The target was an anti-sigma factor antagonist from Nonomuraea fuscirosea, or possibly one domain of that protein. The site was a mostly helical surface that mixed hydrophobic side chains with small polar ones and several arginines.

The target sequence: MDDPEEMVCVVSMSVDGRAWIVQVHGFMDFRHAALLREQVDAVLRGAHVPVLIVDLSTVAFCDSSGLSALVYALRRCRNASTHLILTGVRGTQERWMTITGLSRIFDRRPNVTDALPAAAG

The starting binder, a 69-residue minibinder: SPRAVIERARREGRSPSEALLEALYDALDRFFERIAERGPDPDDPEVRAAGRYFFDTLRALAEAMERER

A model of the two together, with the target as the first chain:
């Protein structure tokens, strides 16, 4: 990535097909927040899965537009009966979520492996 | 207000948490828009009002999600 303020989303599916994984790299800000919303919409139009994981471990910066995109993702997931899990929330983003109280509405796990759904039905 | 959102949702046959989540999305956007326009001054009445609405809506949403679990 040549631009340090660029944002890239990498989309994959878990091996067992039960989770979509959206890995966000770079700046989740007012210029790029629409990309996250677009990726969430796209995966939810695809094969239905019980879990969507948004991995924030490589997010370098997040502003209010980025936080709004996460709330959008929660709304979309609840409407689709898909459970949203955030992984890799750390540092300033974790502090922001605690201070704002947003931690109360997001299910957070340390990493993607910990967020993968169990085989139980 | 969050109470009004809940009352409207129930009248329309919608889940309170679904309606509150919609309201939260708008409330967060407005809160940070006011901060961007006017600065993060907690004594600014528009910033304070938007923040109060956001926090009240978030509290109501968390409680509604717990009840619907």
């Amino acid at each position: 990535m040549d631009d340090p303020e660029e944002m890239v989303c990498v989309v994959s599916m878990s091996v067992d097909g039960r989770a979509w994984i959206v890995q966000v790299h770079g700046f989740m800000d007012f210029r790029h927040a629409a990309l996250l919303r677009e990726q969430v919409d796209a995966v939810l139009r695809g094969a239905h899965v019980p879990v969507l994981i948004v991995d924030l471990s490589t997010v370098a910066f997040c502003d209010s537009s980025g936080l709004s995109a996460l709330v959008y993702a929660l709304r979309r997931c609840r409407n689709a009966s898909t459970h949203l899990i955030l992984t890799g929330v750390r540092g300033t983003q974790e502090r922001w979520m605690t201070i704002t109280g947003l931690s109360r509405i997001f299910d957070r796990r340390p990493n993607v492996t910990d967020a993968l759904p169990a085989a139980a039905g | 207000s969050p109470r009004a959102v809940i009352e409207r949702a129930r009248r329309e046959g919608r889940s309170p948490s679904e309606a509150l989540l919609e309201a939260l999305y708008d409330a967060l956007d407005r809160f940070f828009e006011r901060i961007a326009e006017r600065g993060p001054d907690p004594d600014d009445p528009e910033v304070r009002a938007a923040g109060r609405y956001f926090f009240d809506t978030l509290r109501a949403l968390a409680e509604a999600m717990e009840r619907e679990r």

All the structures and binding outcomes here came from computation, and none from measurement. The starting design had no convincing modelled position on the target. Each trial altered the running best, and every substitution was in the binder.

Trial 1 was D29P, in the binder's second helix, where the aspartate had no reliable contacts to describe. By the model's reckoning, the variant was a far stronger binder, and it became the running best. The complex now had a credible arrangement, although P29 made no lasting contact with the target. Contacts therefore did not explain the gain, but removing a negative charge near the interface may have helped.

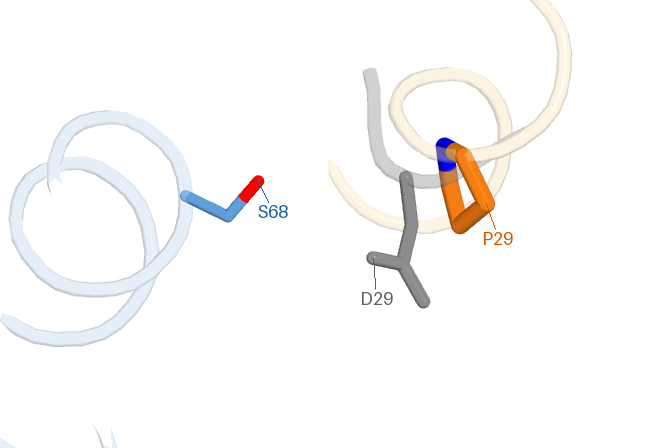
D29P beside target S68, with the old side chain in gray, the new one in orange and the target in blue. In every panel, a dashed line is a polar contact in that particular model; some don't hold up in repeat predictions, and the text doesn't count them.

Trial 2 was R59W, in the third helix, replacing an arginine that only grazed target R104. The model's output was impaired binding, and the substitution was dropped. The tryptophan did lie against R104, but a large ring at this peripheral position perhaps cost more than the contact returned.

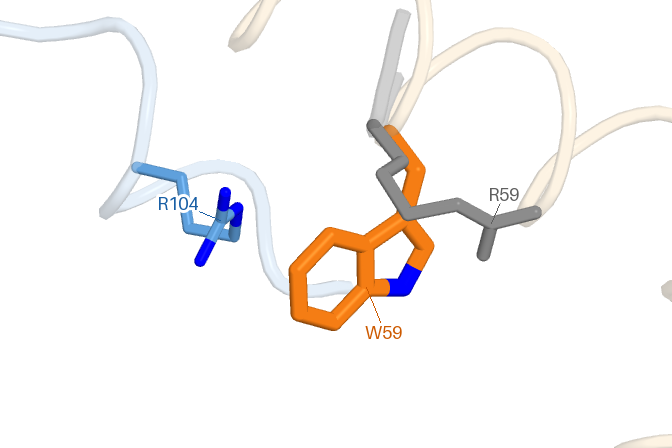
R59W with target R104.

Trial 3, E22D, shortened a second-helix glutamate that had only brushed target R75. Per the prediction, it appeared to boost binding, and it was kept. D22 formed a salt bridge with R75. Since the charge was unchanged, the shorter, less flexible side chain probably placed its carboxylate better.

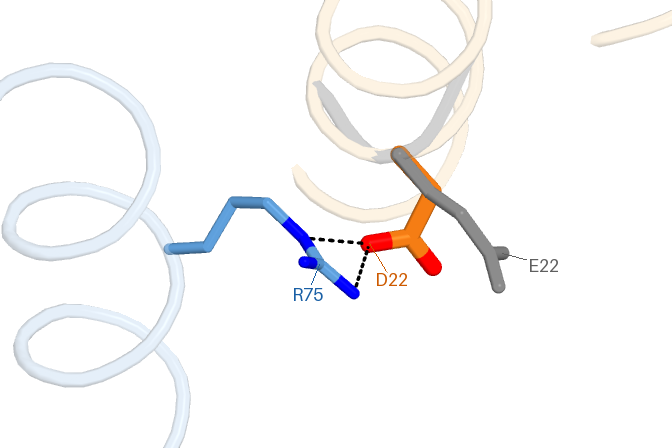
E22D with target R75.

Trial 4 combined E18N and F54Y. In the second helix, E18 had lightly touched target R78 and N79, while in the third, F54 had rested on target L102. The model reckoned this variant a stronger binder, and both substitutions were carried forward. N18 hydrogen-bonded to R78, and Y54 lay against target T100 and hydrogen-bonded to its backbone, although binder L58 lost contact with L102. Either new bond could have helped, as tyrosine adds a hydroxyl without sacrificing the ring.

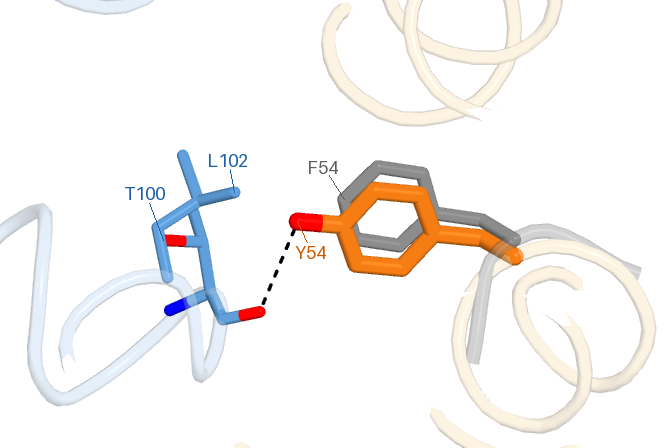
F54Y with target T100 and L102.

Trial 5 paired N18D with D22Q, altering the hydrogen bond to target R78 and the salt bridge to target R75. The computed result was impaired binding, so neither was kept. D18 took over the salt bridge and hydrogen-bonded to target N79, while Q22 lay along R75 and hydrogen-bonded to it. Binder Y25 lost its contact with R75, and binder R14 came close to that like charge. The acid seemed better placed at position 22, though the substitutions were not separated.

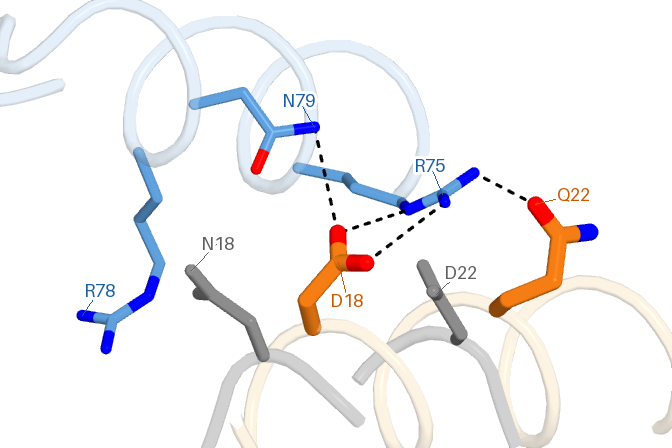
N18D and D22Q with target R75, R78 and N79.

Trial 6 made N18V, F55Y and L61N. N18 had bonded to target R78, and in the third helix F55 and L61 had leaned on target T100 and I105, respectively. Per the model, the set appeared to compromise binding severely, and it was discarded. Y55 hydrogen-bonded to the backbone of target I99, but V18 and N61 made only glancing contacts, and binder E68 lost its salt bridge with R78. The new bond probably could not repay the lost polar and hydrophobic contacts.

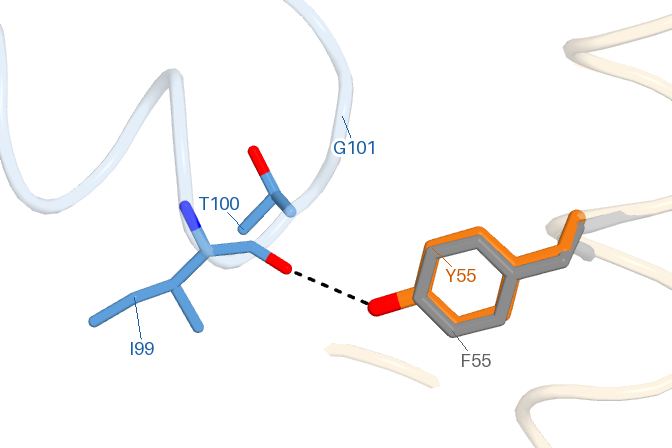
F55Y with target I99, T100 and G101.

Trial 7 joined R59A and A62I in the third helix, where R59 had skimmed target R104 and A62 had sat against it. By the model's reckoning, the variant bound about as well as the running best, which stayed in place. A59 made no lasting contact, and I62 still met R104, while binder L58 lost target I105. The long arginine seemed dispensable, and there was apparently room for isoleucine.

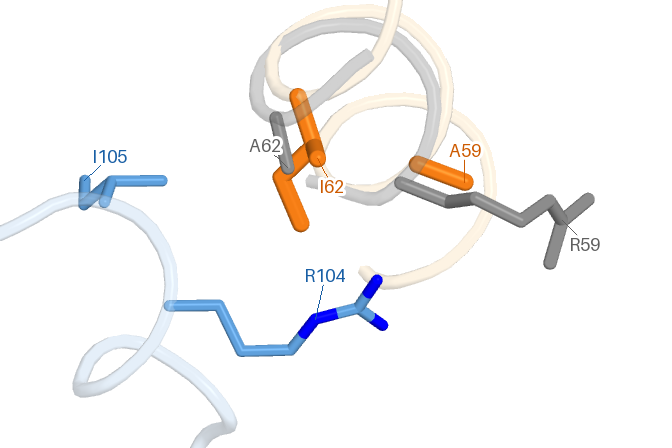
A62I and R59A with target R104 and I105.

Trial 8 brought F55L, L58Y and R59V into the third helix. F55 had contacted target T100, L58 had covered target G101 and I105, and R59 had been at the fringe of target R104. The model's output was greatly impaired binding, and the set was rejected. No dependable arrangement of the complex remained. Crowding by tyrosine near the target's G101 loop was one possible cause, and loss of the phenylalanine ring another.

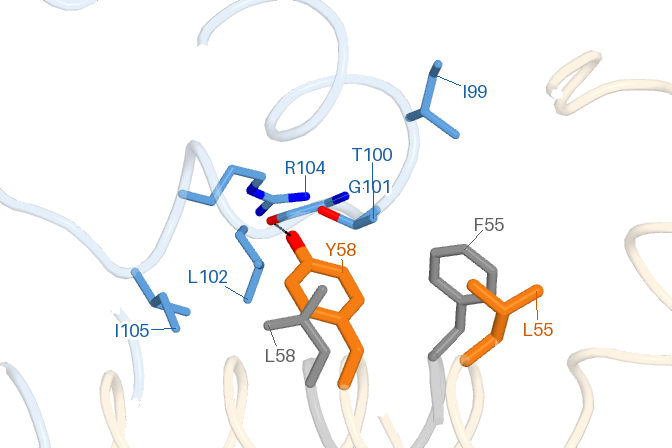
L58Y and F55L with target I99, T100, G101, L102, R104 and I105.

Trial 9, L21G, removed a second-helix side chain that had nestled against target L74 and R75. Per the prediction, it appeared to compromise binding badly, and leucine stayed. G21 scarcely reached target V71 and R75, and binder N18 lost its bond to target R78. Glycine offers almost no hydrophobic surface and tends to loosen helices, and both effects may have mattered.

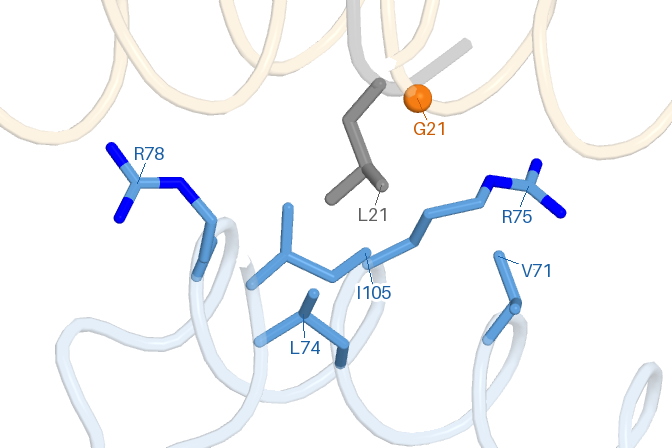
L21G with target V71, L74, R75, R78 and I105.

Trial 10 combined F32L and L58W. F32, in the second helix, had spanned target S64, L67, W96 and T100, and L58 had lain over target G101 and I105. The model judged the variant a far weaker binder, and it was set aside. L32 no longer reached T100. W58 kept leucine's partners, added target R104 and hydrogen-bonded to the G101 backbone, but binder A62 lost R104. As in trial 8, a bulky ring at position 58 accompanied the loss of a phenylalanine, so neither could be blamed alone.

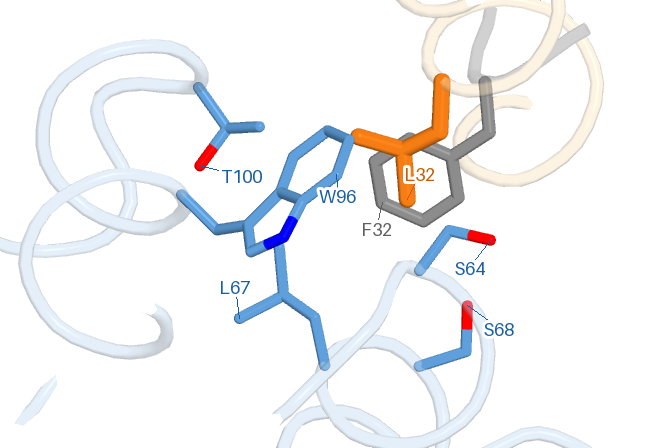
F32L with target S64, L67, S68, W96 and T100.

Trial 11 made Y54R and E68K in the third helix. Y54 had rested on target T100 and bonded to its backbone, and E68 had formed a salt bridge with target R78. The computed outcome was severely impaired binding, and both were dropped. The model could no longer place the binder reliably. Adding positive charge against an arginine-rich site was probably unfavorable, as was giving up those interactions.

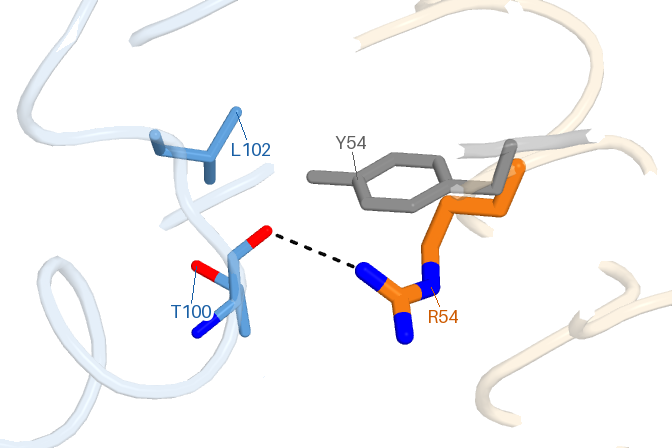
Y54R with target T100 and L102.

Trial 12 was L61E, at the leucine adjoining target I105. Per the model, it appeared to compromise binding heavily, and it was not kept. E61 gained a salt bridge with target R78 but gave up I105, and binder N18 lost its bond to R78. Together with L61N in trial 6, this suggested that the position needed a hydrophobic side chain more than a polar partner for the arginine.

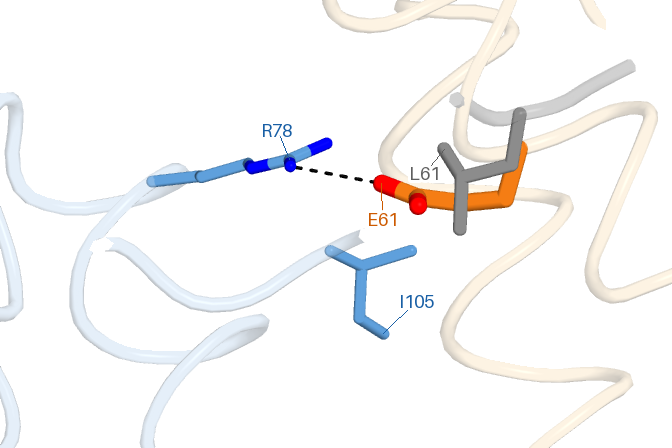
L61E with target R78 and I105.

Trial 13 paired L21A with P40D. L21 had contacted target L74 and R75, and P40, in a binder loop, had touched target I99. By the model's reckoning, the variant was a weaker binder, so the running best stood. A21 retained R75 but not L74, and D40 only grazed target R95 and I99. Both substitutions shed hydrophobic contact, a likely cause that agreed with the glycine result at position 21.

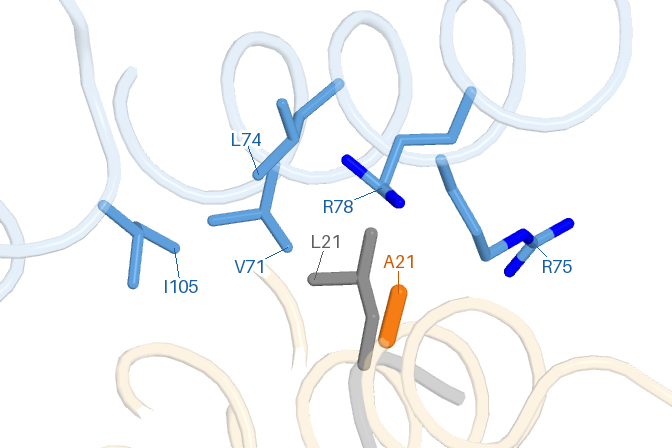
L21A with target V71, L74, R75, R78 and I105.

Trial 14 was P29N, at the proline that had no persistent partner on the target. The model's output was essentially unaltered binding, and proline was retained. N29 hydrogen-bonded to target S68, while binder F31 lost target T100. Since asparagine served as well as proline, the gain in trial 1 probably reflected removal of the aspartate more than any special property of proline.

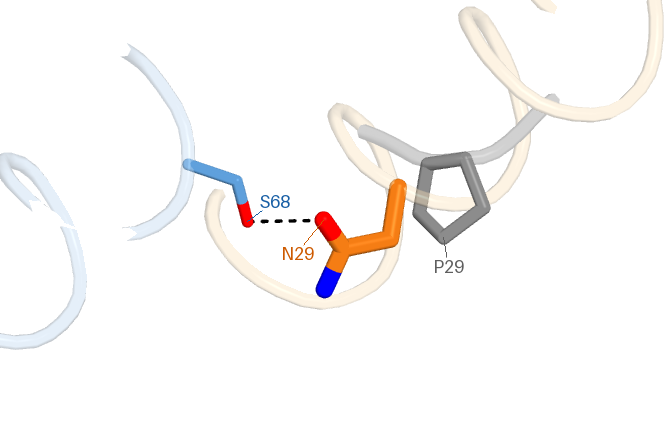
P29N with target S68.

Trial 15, R59D, reversed the charge of the residue that skirted target R104. Per the prediction, it appeared to be neutral, and it was not adopted. D59 formed a salt bridge with R104, but binder L58 and A62 lost target I105 and R104, respectively. Those losses may have offset the bridge, or a peripheral ion pair may simply have been worth little.

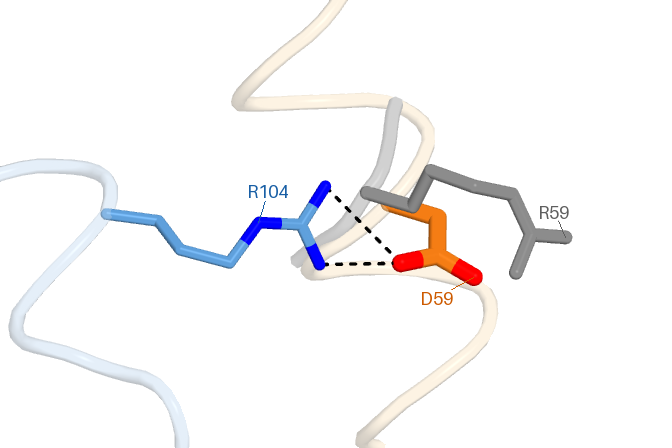
R59D with target R104.

Trial 16, L28V, shortened a second-helix leucine that had lain against target S68 and V71. The model reckoned the variant a weaker binder, and leucine remained. V28 reached only S68, and binder F31 and F32 lost target T100 and W96, respectively. Leucine's extra length probably filled this space and helped seat the nearby rings.

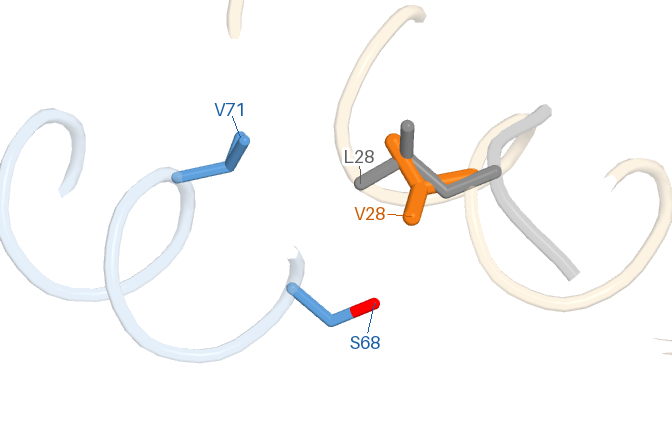
L28V with target S68 and V71.

Trial 17 combined E7R, P29N and A62I. Neither E7, in the first helix, nor P29 had a lasting target contact, while A62 had met target R104. The computed result was improved binding, and all three were carried forward. R7 stayed clear of the target, N29 bonded to target S68, and I62 rested on R104. Binder L21 gained target R78, though binder F31, F32 and L58 each lost some contact. P29N alone and A62I alongside R59A had been predicted neutral, and the contacts did not explain why this combination did better.

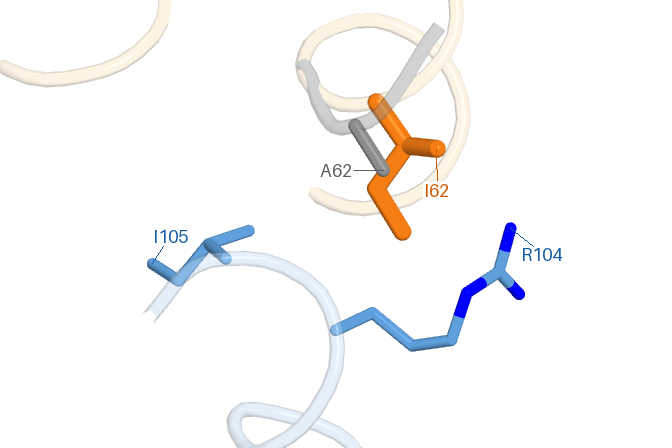
A62I with target R104 and I105.

Trial 18 was D26E, at a second-helix aspartate with no regular target contact. Per the model, it appeared to be neutral for binding, and aspartate stayed. E26 likewise found no partner, although binder L28 lost target V71. Preserving the charge outside the interface plausibly changed little.

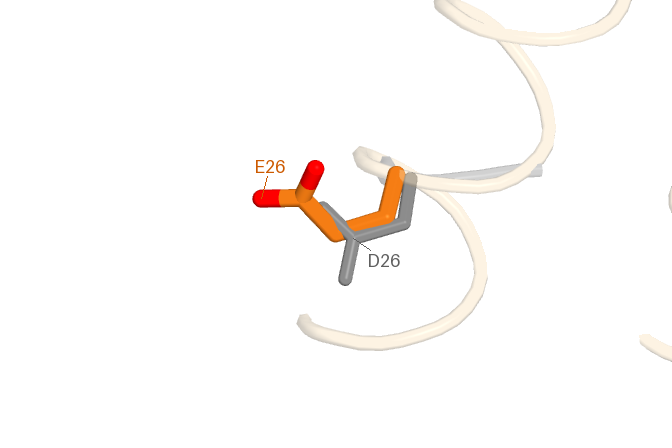
D26E, with no target residue close enough to be drawn.

The overall best was the design from trial 17, which differed from the start by E7R, E18N, E22D, D29N, F54Y and A62I. It had a confidently modelled interface and was predicted to bind far better than the start.

Its sequence: SPRAVIRRARREGRSPSNALLDALYDALNRFFERIAERGPDPDDPEVRAAGRYYFDTLRALIEAMERER

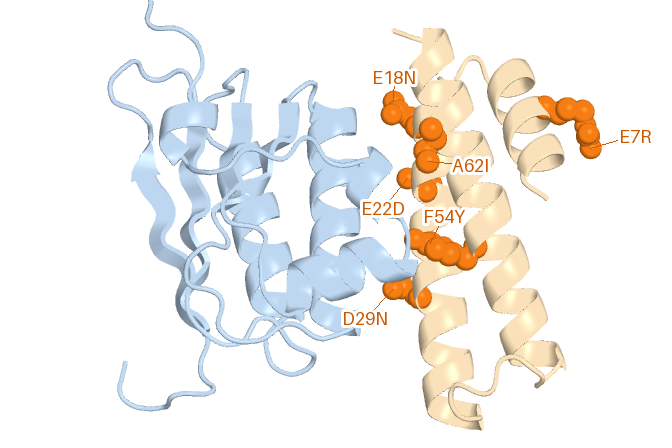
The final complex, with the target in pale blue, the binder in pale orange and the side chains that differ from the start as orange spheres.

The predictions favored a hydrophobic face built from the binder's second and third helices. Single substitutions supported leucine at position 21 against target L74 and R75, at 28 against target S68 and V71, and at 61 against target I105. Binder Y25 covered target V71, Y72 and R75, and binder I62 and M65 met target R104 and I105, respectively. Binder F32 by target W96, F55 by target T100 and L58 by target G101 also looked worth preserving, although they were only changed in combinations.

Around that face, the predictions favored short polar side chains: aspartate at 22 for target R75, asparagine at 18 beside binder S17 for target R78, and an uncharged residue at 29 near target S68. Tyrosine at 54 suited the backbone of target T100. They disfavored shrinking the leucines at 21 and 28, making 61 polar and placing tryptophan at 59, and, less certainly, large rings at 58 or positive charges at 54 and 68. A new salt bridge brought no predicted benefit where it came at the expense of hydrophobic packing.